The target is a cyclophilin TM1367-like domain-containing protein from the Asgard group of archaea, and the sequence used here may be a single domain of it. Its binding site spans several strands, adjoining loops and a small part of a helix, mixing charged side chains with hydrophobic ones.

Target sequence: MQEHAMVDLSDTDIRLEFAFEGDVVLQGTINRIHGPLIVEDITARLPIEARAAYLDGEMKITLDISRGNAKPTSDVKRGDIAYMPLGDSLCIYLKDTHPFSRVNVLGRVTSDDSILDALVSVKRGGRVSIRRADE

Starting binder, a nanobody: QVQLQESGGGLVQAGGSLRLSCAASGFTFIYSRMGWYRQAPGKEREFVAWITSDGYTKYADSVKGRFTISRDNAKNTVYLQMNSLKPEDTAVYYCARKVFRGGRFYNYWGQGTQVTVSS

Co-folded model of the target and the binder:
Amino acid sequence: MQEHAMVDLSDTDIRLEFAFEGDVVLQGTINRIHGPLIVEDITARLPIEARAAYLDGEMKITLDISRGNAKPTSDVKRGDIAYMPLGDSLCIYLKDTHPFSRVNVLGRVTSDDSILDALVSVKRGGRVSIRRADE
Amino acid sequence: QVQLQESGGGLVQAGGSLRLSCAASGFTFIYSRMGWYRQAPGKEREFVAWITSDGYTKYADSVKGRFTISRDNAKNTVYLQMNSLKPEDTAVYYCARKVFRGGRFYNYWGQGTQVTVSS
């Protein structure tokens, strides 16, 4: 009996769908390799109903996982999906920037640029539903 | 108002092929997951396939390898290519706009198009 299989890291991808107020629907992926405990905690809570706030190229979605840093960075790129421990938030970036606090990049937006750009129109404090896109 | 208009159904012999189309209007197509469902006489409507706006697909086990869902976001159209058709594929096929809200999927249905597979 053998149980020493290498985990196929593509099998650890989690496809997410973000349904924002105003009918904007965004897809992306996060991967456990970037933050196994953070991704596990997010995945365990899906589907998530939360509040969204856009400001200056950052869409911030408040979570309730209270996790610390894994591989924190001060630099993000447009299309990054990241976790910010300060404020316990999942963040989606519309531009390359330096967030207020270090973040843990977990994955990428997979939607077309026009959909990512549409996030600027999401009402502040509006609702967002997050779910696994493979369900 | 959401409108979904299916076309391409008809009578075909077993082993044959059909391509269904669904023209969509009344909503922002590129935000929507789109799907195909089918309903045979006396049975409940069942899932066939869906596709996300970025092209990720899922199929019912009974159609995997025979059916292919695709979409053309520029034309607001979703397709179902059905190959190696069997008599048990006989059903009314419905296009669906799938909306996730409040932890649940809701479907907005088209009118349906009849597919009949003769032996």

All structures here are models, and every effect on binding is computed from them rather than measured. Residues are numbered sequentially along each chain, not by an antibody scheme. Each variant is made from, and compared with, the best design so far, called the template.

The Phe105→Asp mutation replaces a ring in the binder's CDR3 that rests against target Arg131. Scoring it suggests better binding to the target. Asp105 forms a salt bridge with the same arginine, and this charge pairing probably suits the site better than the ring does. Nearby, binder Phe100 gains contact with target Ala19 and Ile130, and the backbone of binder Gly103 hydrogen-bonds to target Ser129, while binder Ser53 loses its bond to target Gln27. The variant becomes the template.

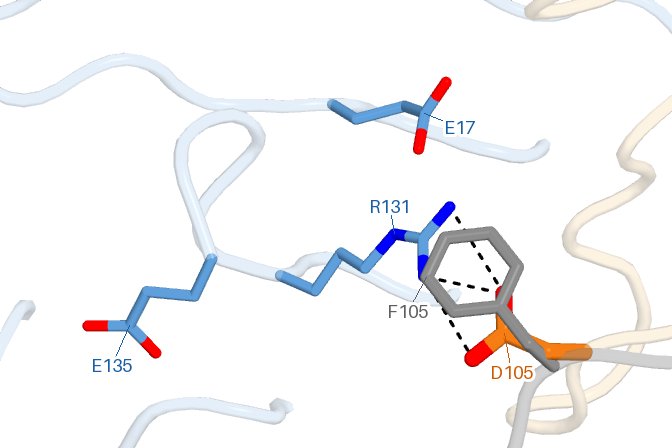
Phe105→Asp beside target Glu17, Arg131 and Glu135, with the old side chain gray, the new one orange and target residues blue. Only one of the repeated predictions is pictured each time, with dashes for its possible hydrogen bonds; only those that persist from model to model count as bonds in the text.

Phe100→Ser removes a CDR3 ring that lies across target Glu17, Ala19, Ser129, Ile130 and Arg131. The variant's engagement with the target is predicted to fade sharply. No reliable bound arrangement emerges, plausibly because serine is too small to cover this stretch of strand surface. The template keeps Phe100.

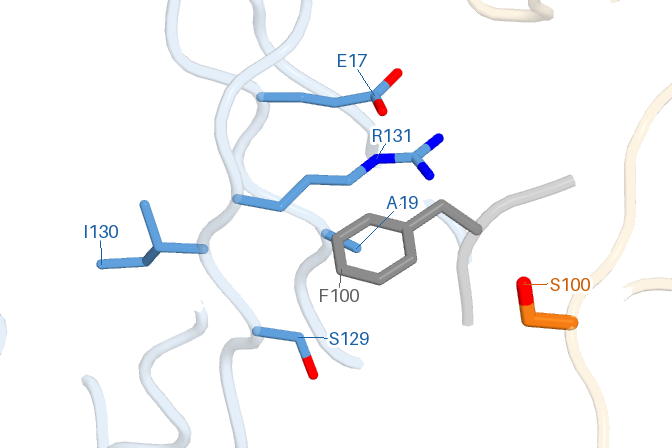
Phe100→Ser laid onto the template's pose, with target Glu17, Ala19, Ser129, Ile130 and Arg131.

In CDR2, Asp54→Glu lengthens a side chain that sits against target Gln27 and Thr110 and hydrogen-bonds to the latter. The computed verdict on binding is much worse, and the binder cannot be placed with confidence. Since the charge is unchanged, geometry is the likely cause: an extra methylene may carry the carboxylate past its partner. Asp54 stays.

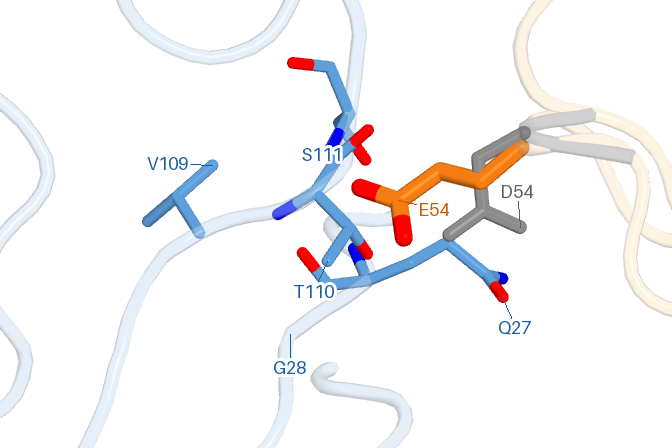
Asp54→Glu laid onto the template's pose, near target Gln27, Thr110 and Ser111.

Tyr31→Phe takes the hydroxyl from a CDR1 residue that touches target Asp23, Val24, Val25 and Ile115. After this mutation, the binder is expected to bind far more loosely, and its position on the target becomes uncertain. The hydroxyl appears to matter, although the tyrosine's modelled contacts include no hydrogen bond that would explain why. The template is unchanged.

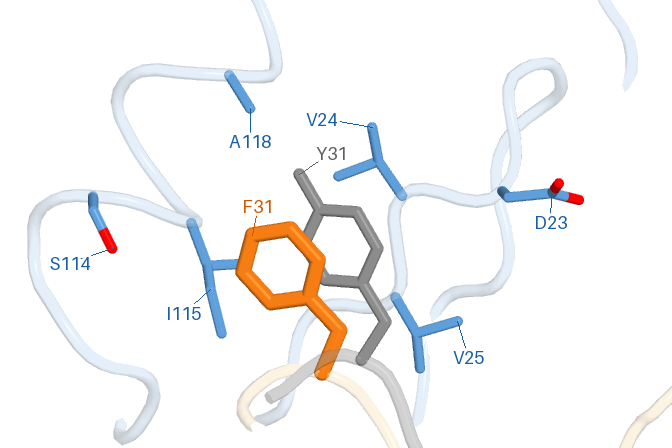
Tyr31→Phe laid onto the template's pose, among target Asp23, Val24, Val25 and Ile115.

Tyr31→Leu offers a branched aliphatic side chain to the same target patch of Asp23, Val24, Val25 and Ile115. Scoring suggests much poorer binding, with no dependable model of the complex. Leucine is ordinarily a good partner for valine and isoleucine, so hydrophobic character alone seems insufficient here. The mutation is set aside.

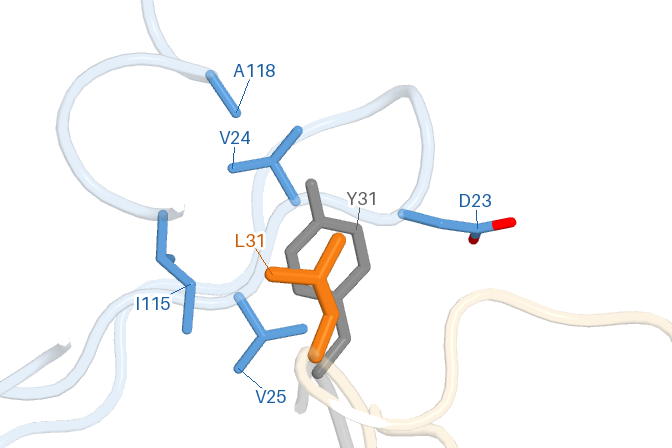
Tyr31→Leu with target Asp23, Val24, Val25, Ile115 and Ala118.

Tyr31→Ser exchanges the ring on that patch for a short, polar side chain. The variant's predicted engagement with the target intensifies. Ser31 still touches target Val25 and Ile115 and adds a hydrogen bond to the backbone of target Asp23.

The contacts around that aspartate reorganize. Binder Thr28 hydrogen-bonds to it through backbone and side chain, and binder Arg97 replaces Arg101 as its salt-bridge partner. Binder Phe100 meanwhile lets go of target Ala19 and Ile130. Serine keeps a hydroxyl, which phenylalanine and leucine lack, and its small size may let its neighbors approach the aspartate. The new template carries Ser31 and Asp105.

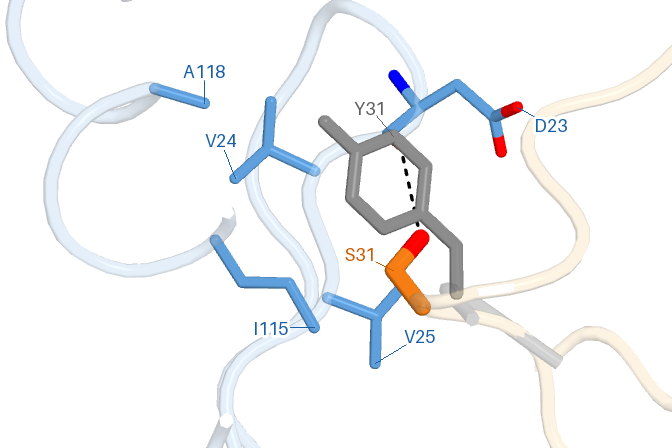
Tyr31→Ser with target Asp23, Val24, Val25, Ile115 and Ala118.

Ser31→Met puts a long, flexible side chain where serine bonds to the backbone of target Asp23 and touches Val25 and Ile115. The verdict is a large loss of predicted binding, with no well-defined placement of the binder. Like phenylalanine and leucine, methionine brings bulk without a hydroxyl, which supports the inference that a purely hydrophobic residue does not suit this position. Ser31 is retained.

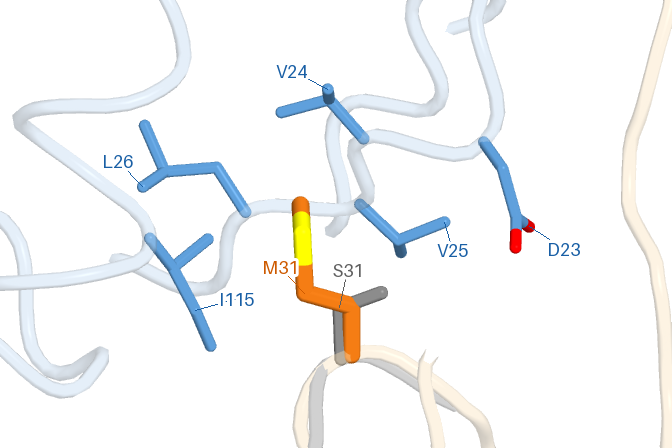
Ser31→Met laid onto the template's pose, near target Asp23, Val24, Val25 and Ile115.

Phe100→Tyr adds a hydroxyl to the CDR3 ring, which in this template contacts target Pro47, Ser129 and Arg131. After the mutation, the binder is predicted to bind about as before. Tyr100 keeps the contacts with Ser129 and Arg131, though not Pro47, suggesting that the shared six-membered ring does the work. With no clear gain, the template keeps phenylalanine.

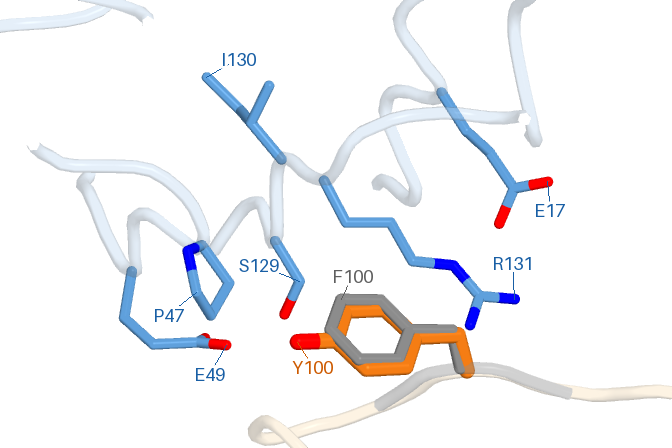
Phe100→Tyr with target Pro47, Ser129, Ile130 and Arg131.

Arg33→Leu removes a CDR1 side chain that forms a salt bridge with target Glu17 and hydrogen-bonds to the backbone of target Ala133 and Glu135, while lying near the like charge of target Arg131. Scoring points to far poorer binding, and no trustworthy complex results. Any relief from repulsion is apparently outweighed by the loss of polar links that leucine cannot make. Arg33 stays.

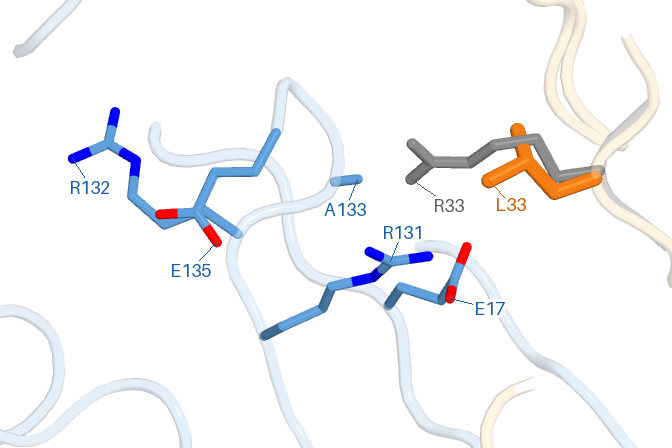
Arg33→Leu laid onto the template's pose, with target Glu17, Arg131, Ala133 and Glu135.

Gly103→Asn adds a side chain to a CDR3 residue whose backbone, in this template, hydrogen-bonds to target Glu49. The variant's engagement with the target is expected to fade. Asn103 makes no lasting contact with the target. Glycine can adopt backbone angles that are costly for most residues, and the loop may need that freedom to present its backbone. The glycine is kept.

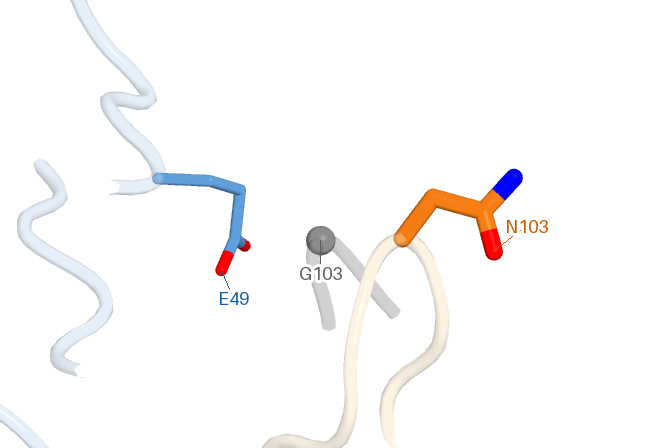
Gly103→Asn beside target Glu49.

Phe100→Leu replaces the ring on target Pro47, Ser129 and Arg131 with a smaller aliphatic group. Predicted binding is much worsened, and the binder's placement is unresolved. Together with the tolerance for tyrosine, this suggests that the surface prefers a flat aromatic face, which can lie along an arginine as a branched chain cannot. The template stands.

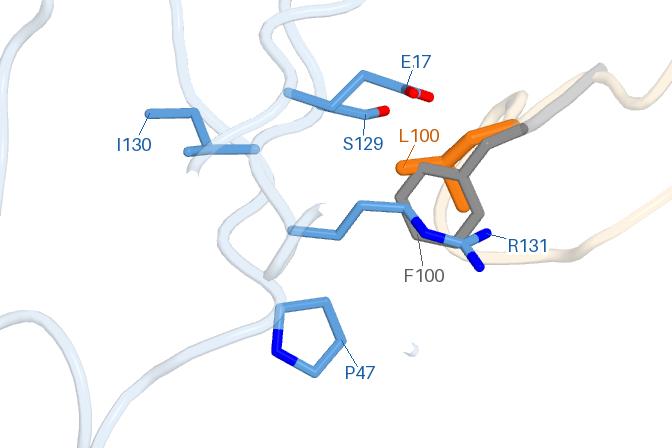
Phe100→Leu with target Glu17, Pro47, Ser129, Ile130 and Arg131.

Arg97→Ser shortens and neutralizes the CDR3 residue that forms a salt bridge with target Asp23. After this mutation, the modelled binder holds more loosely. Ser97 finds no stable partner on the target, and binder Thr28 and Ser31 also lose their hydrogen bonds to Asp23. Binder Phe100 now touches target Ala19 and Asp23, and binder Lys98 comes near the like charge of target Arg131. Arg97 thus seems to support the whole network around the aspartate, and it is retained.

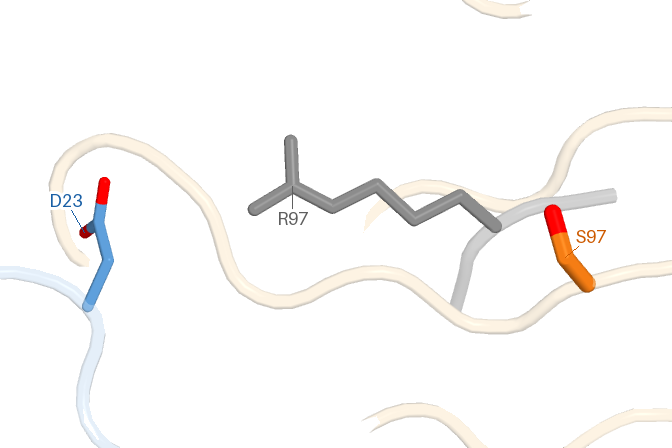
Arg97→Ser beside target Asp23.

Phe100→His sets a smaller, polar ring where phenylalanine meets target Pro47, Ser129 and Arg131. Scoring suggests much poorer binding. His100 lies against Arg131 and hydrogen-bonds to it, but no longer reaches Pro47 or Ser129. The added bond apparently cannot make up for the broader, less polar face of a six-membered ring. Phe100 remains.

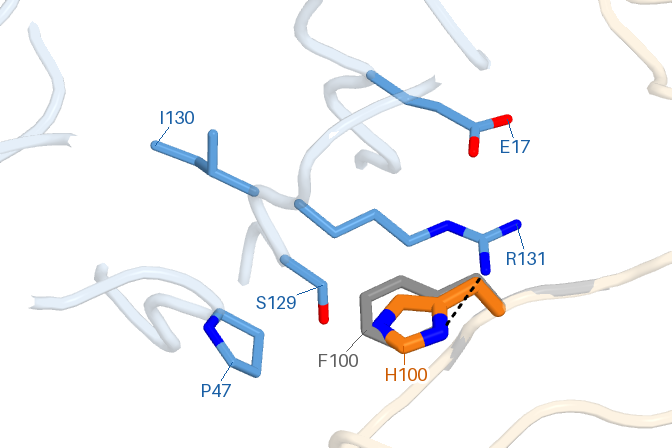
Phe100→His with target Glu17, Pro47, Ser129, Ile130 and Arg131.

Ser53→Asn enlarges a CDR2 residue that only grazes target Gln27 and Ser111. The variant's engagement with the target is predicted to intensify greatly. Asn53 hydrogen-bonds to the backbone of target Val25 and to target Ser111, and rests against target Ile115. Its amide, both a donor and an acceptor, probably spans a gap that serine is too short to cross.

Elsewhere, binder Thr28 settles against target Asp23. Binder Ser31 gives up its bond to that residue and its contact with Ile115, and binder Phe100 leaves target Pro47, so these contacts appear dispensable in the new arrangement. The variant becomes the template.

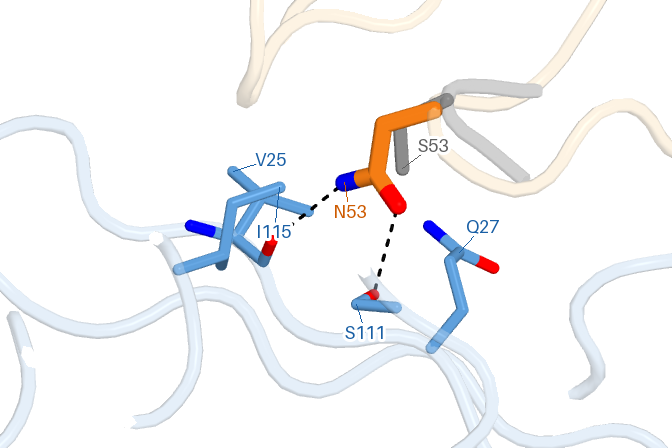
Ser53→Asn with target Val25, Gln27, Ser111 and Ile115.

Arg33→Tyr substitutes a phenol for the CDR1 guanidinium that links target Glu17 with the backbone of Ala133 and Glu135. The computed verdict is much weaker binding, without a credible bound structure. Tyrosine can donate a hydrogen bond yet fares like leucine, which suggests a need for arginine's charge, its spread of donors, or both. The arginine stays.

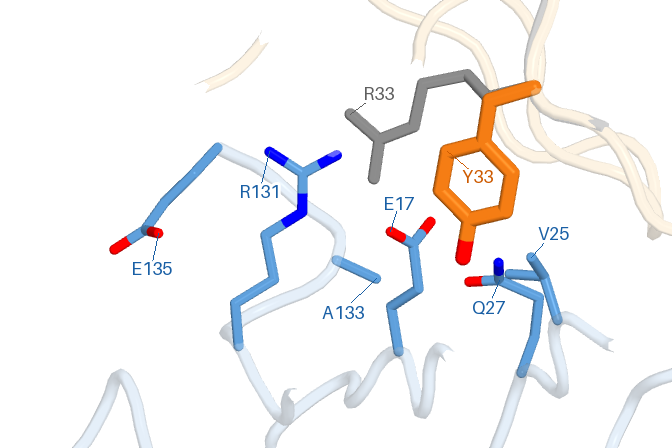
Arg33→Tyr laid onto the template's pose, with target Glu17, Arg131, Ala133 and Glu135.

Phe100→Arg brings a positive charge to the place where the ring lies on target Ser129 and Arg131. After the mutation, the binder is expected to bind far more loosely, and no settled complex is found. Repulsion from Arg131 may contribute, but uncharged serine and leucine also fare badly, so loss of the ring is the more general explanation. The template is unchanged.

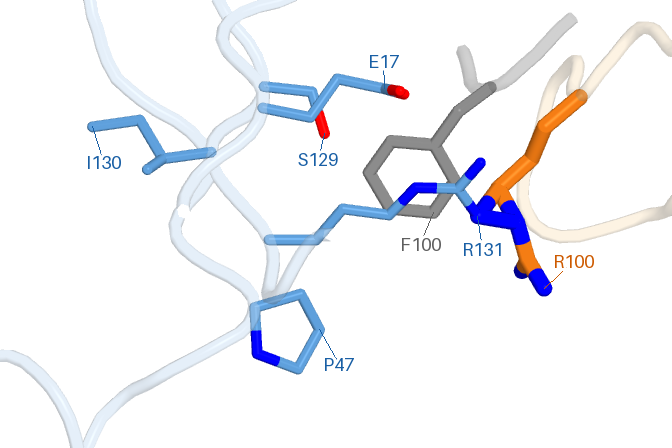
Phe100→Arg with target Glu17, Pro47, Ser129, Ile130 and Arg131.

The best design overall is Tyr31→Ser/Ser53→Asn/Phe105→Asp. It is predicted to bind far better than the starting nanobody, and its interface is modelled with confidence.

Final sequence: QVQLQESGGGLVQAGGSLRLSCAASGFTFISSRMGWYRQAPGKEREFVAWITNDGYTKYADSVKGRFTISRDNAKNTVYLQMNSLKPEDTAVYYCARKVFRGGRDYNYWGQGTQVTVSS

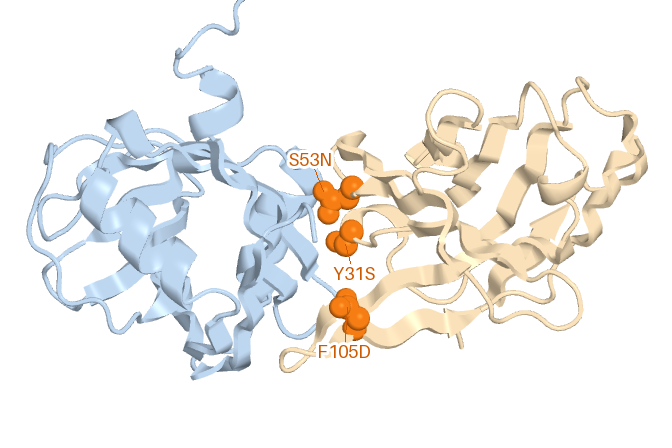
The whole final complex, with the target pale blue, the binder pale orange and the side chains that differ from the start as orange spheres.

The predictions favor a binder that answers the target's charges with opposite ones: Arg33 for target Glu17, Asp54 for target Arg15, Arg97 for target Asp23 and Asp105 for target Arg131. Alongside these pairs they favor a six-membered aromatic ring at binder position 100, lying on target Ser129 and Arg131, and an asparagine at 53 that bridges target Val25 and Ser111. Binder position 31 does best with a small hydroxyl-bearing residue, perhaps because it leaves room for Thr28 and Arg97 at the target's aspartate, and position 103 does better with glycine than with asparagine. Binder Ile30, Trp50, Thr52 and Tyr56 add packing, though no variant tests them.

The predictions disfavor purely hydrophobic side chains at 31, neutral replacements for the arginines at 33 and 97, a longer acid at 54, and small, aliphatic or basic residues, histidine included, at 100. Chemical similarity is an unreliable guide on this surface, where adding one methylene or removing one hydroxyl can cost much of the predicted binding.